Client: My target is a bacterial BolA family transcriptional regulator: MDPTVIEERLREAFPEADVRLRDLTGTRDHWGCTVISKAFEGLGLVRRHQAVYACLNDLMAGDSAPIHALQLNTLTPSEAQKEA

The starting design is an 89-residue minibinder: SPAARNPVEVDYSRMSPEELRRKARDIKREARELGITRLPVAFMRKSGEGPSVAELNRVLREDPDLRFRFKGYDADGNPVKELIVPPAQ

Predicted complex (target, then binder):
Amino acid sequence: MDPTVIEERLREAFPEADVRLRDLTGTRDHWGCTVISKAFEGLGLVRRHQAVYACLNDLMAGDSAPIHALQLNTLTPSEAQKEA
Amino acid sequence: SPAARNPVEVDYSRMSPEELRRKARDIKREARELGITRLPVAFMRKSGEGPSVAELNRVLREDPDLRFRFKGYDADGNPVKELIVPPAQ
């Protein structure tokens, strides 16, 4: 699928976020996605993943869904600076 | 939707055994706060480096406060384990 669909949904949910997508397999259905957002401050990993999945759930539902796999890296801006 | 389709993902590729146990315990605590009693977790090596699956299994099994049930492998070959979270007292 076109990655701009994923990016648009994430930016609607996290307007200030830095969103980075990678096509992990070259098949446009296995995505690595980094979301850097202040909205994750104070949230544990479970809540962060749930928030991202809620934006994309219809694109991941079913056996013929356009997203087969999504690897998430959910960071606060502070955490992203430590990885730099 | 099926529980195994959207697991919580943990990249353990750069974690020490202690860091891995701490991460799993943090996830358990968060799941308990949310009232989740069974949580699927995918254990990944995003860098392609790090502990083997056998080492992962040993580290998780050694902690008596962590109970995981193996659920299979995801499409990328990562082990998916179900974390058993007793309700808070």

How does it sit on the target?

Consultant: All the structures and binding effects here are inferred by computation, and none is measured. The binder's first helix lies against the start of a target helix. There, binder E30 hydrogen bonds to the backbone of target L45, V46 and R47 and forms a salt bridge with R47, while binder I27, E33 and L34 touch the same patch.

On the binder's first strand, V8 rests against target L45 and V46, and E9 hydrogen bonds to the backbone of target L72. Binder M44 and K46 meet target Q71. In the binder's opening loop, R5 bonds to the backbone of target G62 and N6 leans on target Y53.

Client: Take E30F, which replaces the glutamate held against target G44 through R47. How does it fare?

Consultant: Predicted affinity is far lower than for the starting design, which remains the incumbent. The model cannot place this variant reliably. Backbone NH groups lie exposed at the start of a helix, and the glutamate probably caps them, which a phenyl ring cannot do.

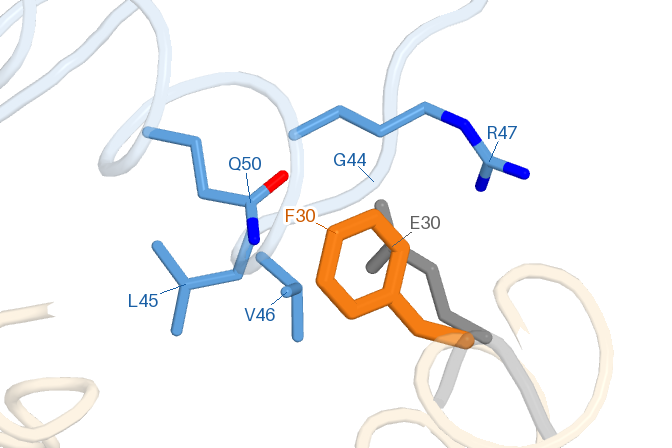
E30F laid onto the earlier pose, with the old side chain gray, the new one orange, and target G44 through R47 and Q50 blue. Dashes in these pictures mark polar contacts in a single prediction; some don't hold up in repeat predictions, and the text doesn't count them.

Client: What about E30R, at that same position facing the target backbone and R47?

Consultant: It scores far below the incumbent, and its placement is uncertain. Arginine donates hydrogen bonds where the target appears to need an acceptor, and it would bring a positive charge close to R47.

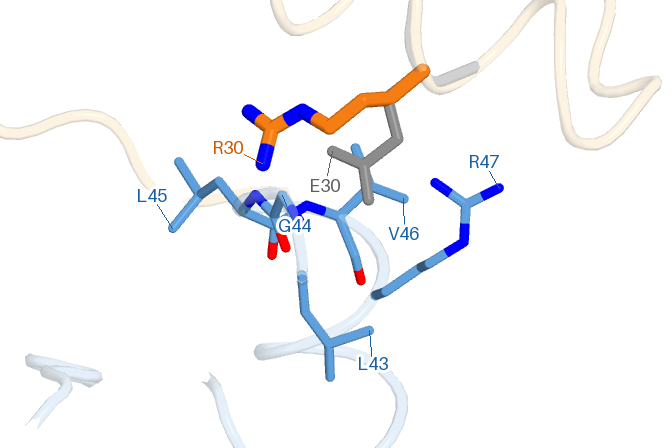
E30R laid onto the earlier pose, beside target L43 through R47.

Client: Binder V10, on the first strand, only grazes target L45. What does V10M do?

Consultant: Predicted affinity is about the same, so the incumbent stays. Methionine finds no lasting contact with the target, and binder R5 loses its bond to target G62. Neither that bond nor this side chain seems to contribute much.

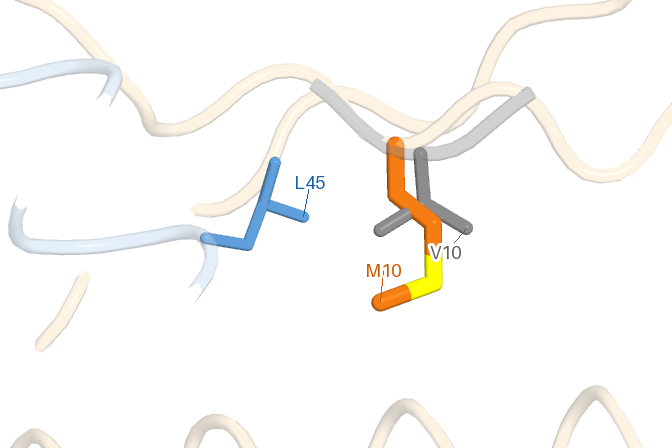
V10M beside target L45.

Client: On the binder's helix, L34 lies against target V46 and R47. How does L34V compare?

Consultant: It scores level with the incumbent and is not kept. Valine retains R47 but loses V46. Elsewhere, binder V8 gains target H49, and binder E9 adds a hydrogen bond to target Q71 and contact with L72, while binder M44 leaves Q71. A smaller hydrophobic residue seems adequate, perhaps because gains and losses offset.

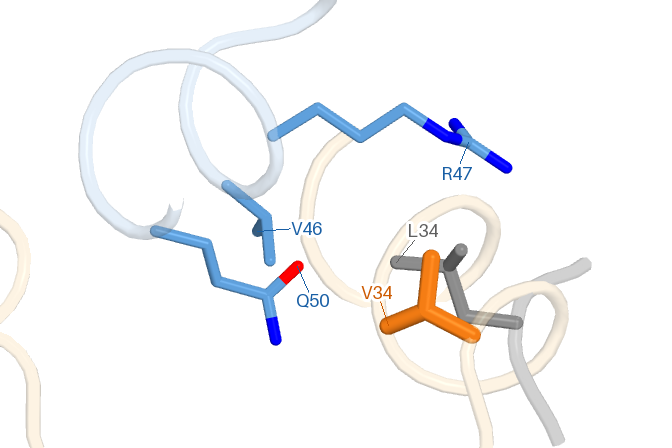
L34V with target V46, R47 and Q50.

Client: And if that leucine beside V46 and R47 becomes glutamine, L34Q?

Consultant: That change is predicted to impair binding, and no dependable arrangement of the complex emerges. Glutamine is close to leucine in size but polar, so it probably makes a poorer cover for V46 and the hydrocarbon stem of R47.

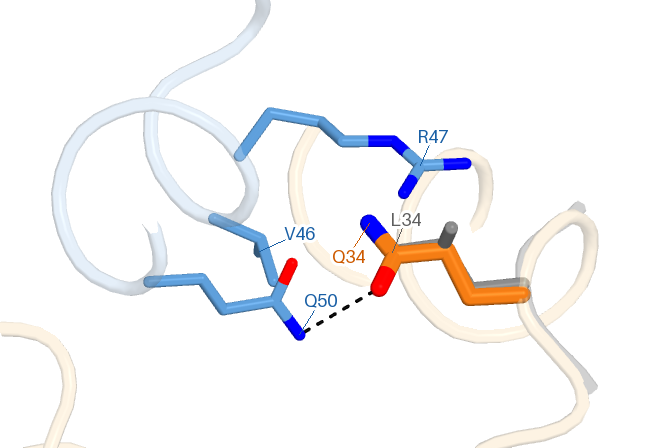
L34Q with target V46, R47 and Q50.

Client: Binder V8 nestles against target L45 and V46. What happens with V8M?

Consultant: The variant is far less likely to bind, by the model, which settles on no clear position for it. Valine is compact and its branched shape suits a strand. The longer, more flexible methionine may simply not fit where this strand meets the target helix.

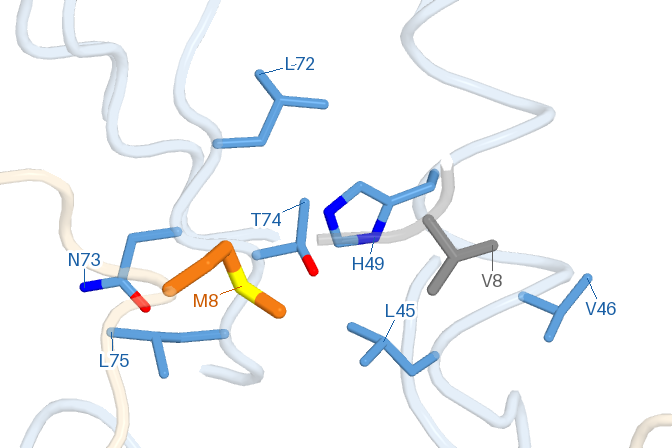
V8M laid onto the earlier pose, near target L45, V46, H49 and L72 through L75.

Client: Binder E33 forms a salt bridge from the helix to target R47. Where does E33R land?

Consultant: Below the incumbent, without a trustworthy bound structure. The change turns an attractive pair into two neighboring positive charges, so repulsion is a likely cause.

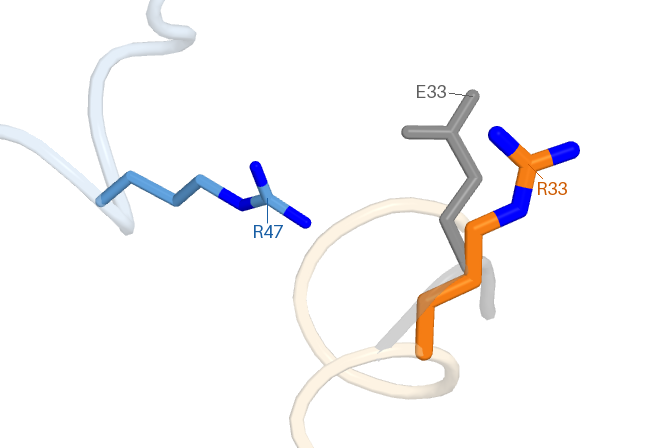
E33R beside target R47.

Client: D76 sits in a binder loop and brushes target H30 and A69. What comes of D76P?

Consultant: Predicted affinity is higher, and this variant becomes the incumbent. The binder shifts on the target, leaving proline in only faint contact with target Q71. Binder V8 gains target H49, while binder R5 loses its bond to G62. Proline's own contacts hardly explain the gain; it may stiffen the loop or allow better seating.

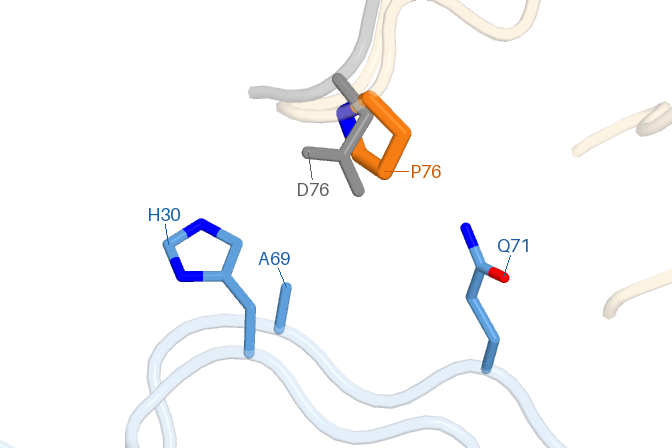
D76P with target H30, A69 and Q71.

Client: With P76 carried forward, consider I27T. That isoleucine on the binder's helix touches target L45.

Consultant: The model finds little difference, and I27 stays. Threonine only skims target L45 and V46, while binder E9 gains contact with target L72 and binder R14 bonds to the backbone of target A84. Either the isoleucine contact matters little or these additions compensate.

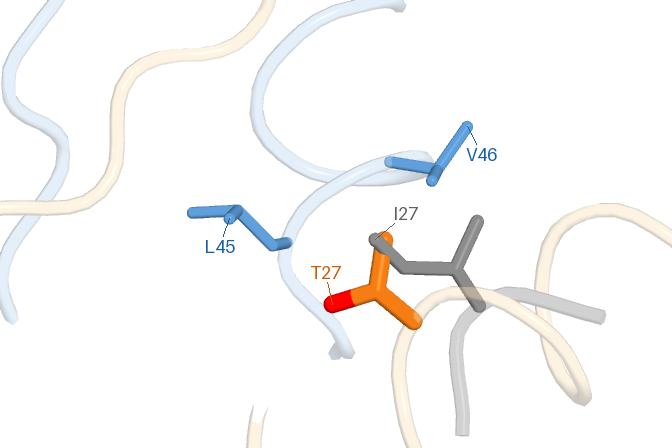
I27T beside target L45 and V46.

Client: N6G removes the binder loop side chain that leans on target Y53. What follows?

Consultant: Predicted affinity is essentially unchanged, as is the incumbent. Glycine keeps just a glancing contact with Y53, which suggests that the asparagine side chain supplies little.

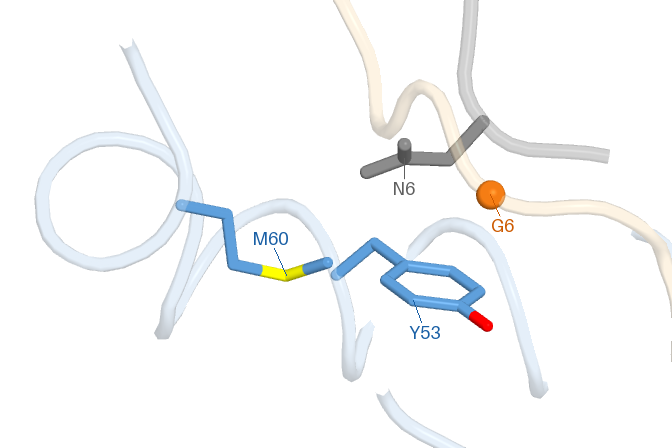
N6G with target Y53 and M60.

Client: Back at binder E30, with its backbone hydrogen bonds and salt bridge to target R47, how does E30S do?

Consultant: It is predicted to impair binding severely, and the binder has no reliable placement. Serine can hydrogen bond, but it is uncharged and probably too short to reach the groups that glutamate caps.

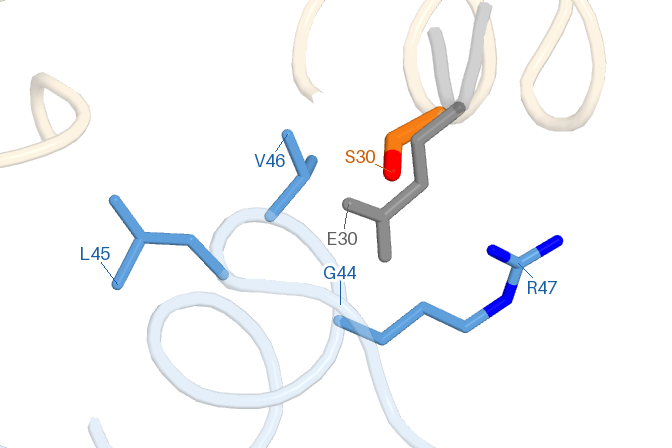
E30S laid onto the earlier pose, facing target G44 through R47.

Client: L34Y puts a ring where the binder's leucine meets target V46 and R47. What is the result?

Consultant: Predicted affinity is lower. Tyrosine touches R47 but not V46, and binder E30 and E33 both lose their salt bridges to R47. New contacts appear, from binder A3 to target Y53 and from binder A75 and P76 to target L24, without making up the difference. The bulky ring may disturb how the helix seats.

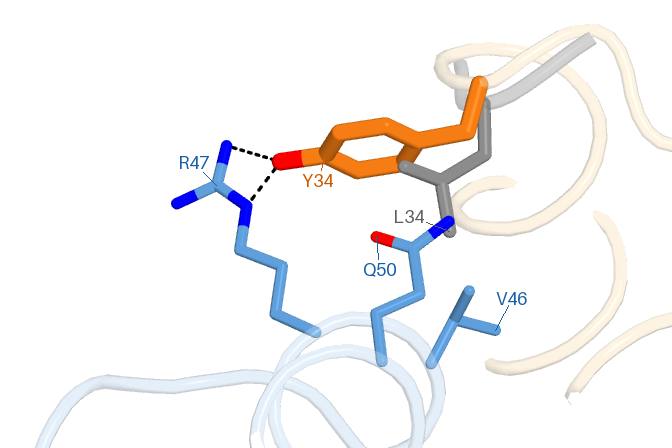
L34Y with the old binder laid onto the new pose, near target V46, R47 and Q50.

Client: Binder A75, in the loop beside P76, lightly touches target H30. What about A75N?

Consultant: It scores about even with the incumbent and is not adopted. Asparagine makes fuller contact with H30, and the backbone of binder P7 bonds to target Y53. The cost of taking a polar group out of water may cancel what these add.

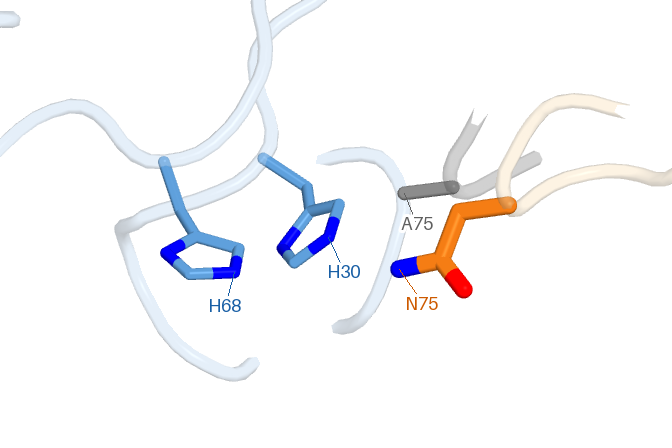
A75N with target H30 and H68.

Client: How does E30W fare, in place of the binder glutamate that meets target G44 through R47?

Consultant: By the model, it is much less likely to bind, and no convincing complex forms. Tryptophan offers plenty of surface, but that apparently cannot replace a carboxylate accepting hydrogen bonds from the backbone.

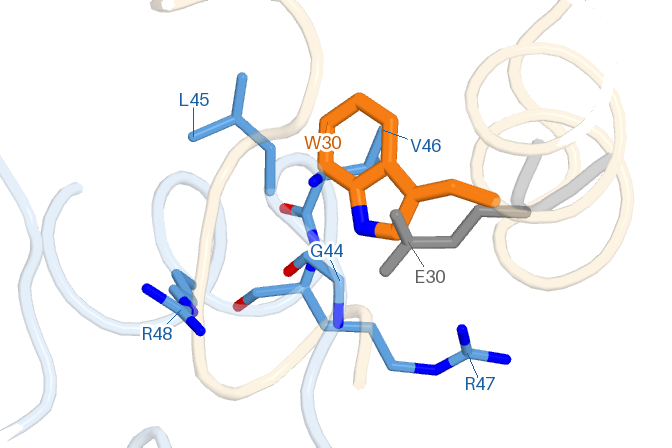
E30W laid onto the earlier pose, beside target G44 through R48.

Client: And E30V, against that same stretch of target?

Consultant: Predicted affinity is far lower, with the binder's position unresolved. Valine is small, so excess bulk is unlikely to be the common problem. What every replacement here lacks is glutamate's negatively charged tip.

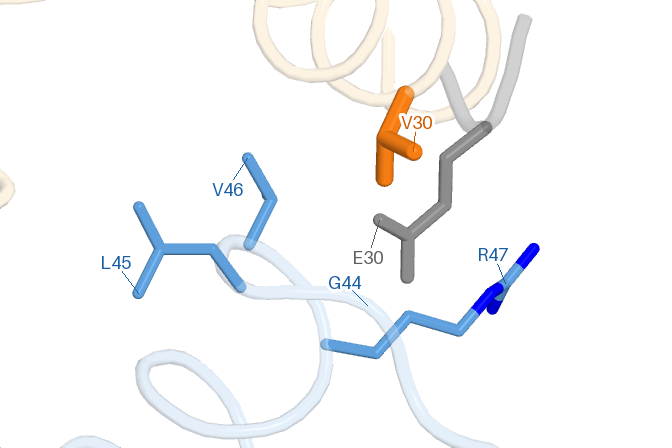
E30V facing target G44 through R47.

Client: In the incumbent, binder E9 touches target Q71 and bonds to the backbone of L72. What does E9N do?

Consultant: It is predicted to improve binding greatly and becomes the incumbent. Asparagine keeps both interactions and also rests against L72. Its backbone hydrogen bonds to target H49, and the backbone of binder P7 bonds to target Y53. A shorter, neutral side chain plausibly lets the strand settle closer without burying a charge.

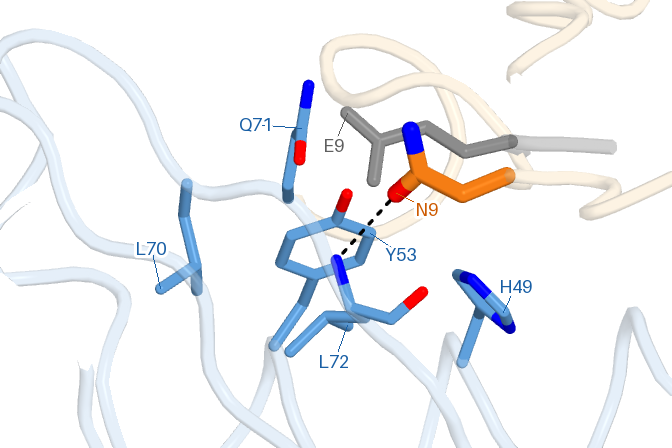
E9N among target H49, Y53, L70, Q71 and L72.

Client: On the design carrying N9 and P76, E33H replaces a salt bridge partner of target R47. How does it compare?

Consultant: Predicted affinity holds about steady, and E33 stays. Histidine has no consistent target contact, binder E30 loses its salt bridge and packing with R47, and binder N9 loses its bond to target L72. The salt bridges therefore look dispensable. That points to repulsion for E33R, poor fit for L34Y, and backbone capping as the main job of E30.

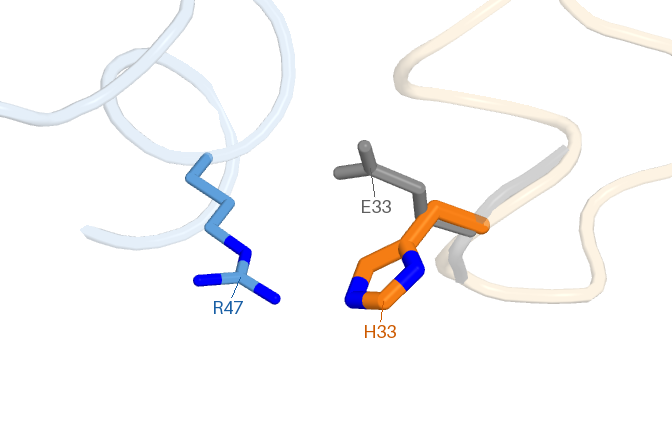
E33H beside target R47.

Client: Binder N9 contacts target Q71 and L72, with hydrogen bonds to H49 and L72. What happens with N9Y?

Consultant: This variant scores above the incumbent and replaces it. Tyrosine gives up the bond to L72, keeps the backbone bond to H49, and lies across target H49, L70, Q71 and L72. Binder K23 also reaches target L45, and binder N78 bonds to target Q71. The ring probably fills the space between the target's helix and strand more fully.

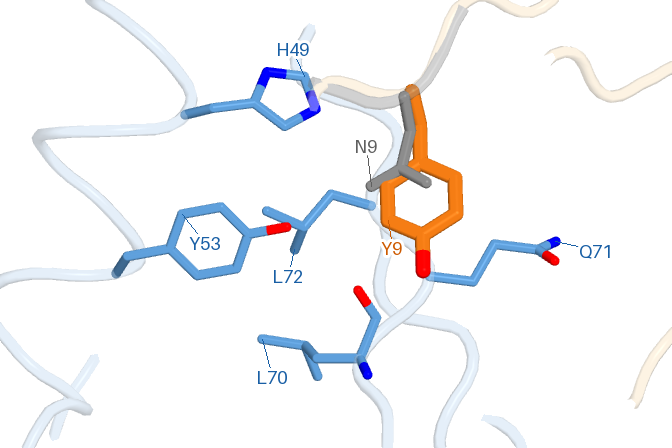
N9Y among target H49, Y53, L70, Q71 and L72.

Client: Y9F takes the hydroxyl off that binder ring lying across H49 and L70 through L72. What is the effect?

Consultant: It is about as likely to bind, by the model, so Y9 stays. Phenylalanine makes the same contacts, including the backbone bond to target H49. The ring appears to do the work, with little help from the hydroxyl.

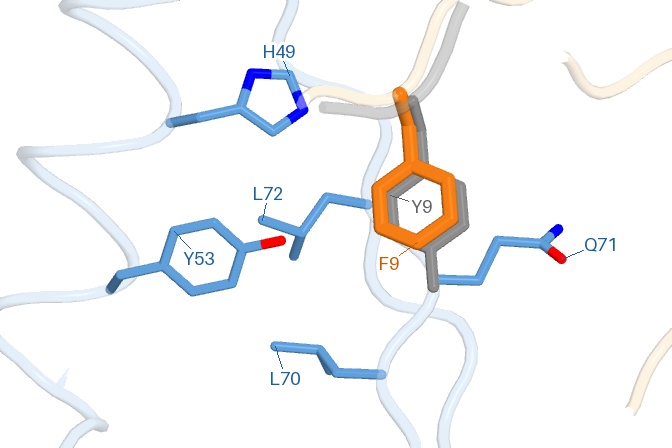
Y9F among target H49, Y53, L70, Q71 and L72.

Client: Which design ranks highest overall?

Consultant: The one carrying E9Y+D76P relative to the start. Its predicted affinity is far higher than the starting design's, and its interface is modelled with confidence.

Its sequence is: SPAARNPVYVDYSRMSPEELRRKARDIKREARELGITRLPVAFMRKSGEGPSVAELNRVLREDPDLRFRFKGYDAPGNPVKELIVPPAQ

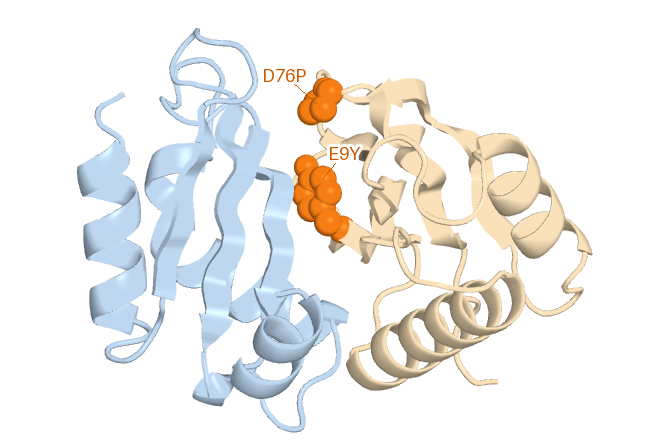
The final complex, with the target pale blue, the binder pale orange, and the changed side chains Y9 and P76 as orange spheres.

Client: So what does this target want from a binder?

Consultant: The predictions favor two anchors. One is glutamate at binder position 30, apparently capping the backbone of target L45, V46 and R47; aromatic, positive and small replacements all score far below it. The other is the binder's first strand, with compact valine at 8 against target L45, V46 and H49, and an uncharged residue at 9, preferably tyrosine or phenylalanine, across target H49 and L70 through L72.

Around those, they favor leucine or valine at binder position 34 and proline at 76. Binder positions 6, 10, 27 and 75 tolerate the one change tried at each, and extra contacts alone do not ensure higher predicted affinity. The choices to avoid, by the model, are methionine at 8, arginine at 33, glutamine or tyrosine at 34, and giving up the glutamate at 30.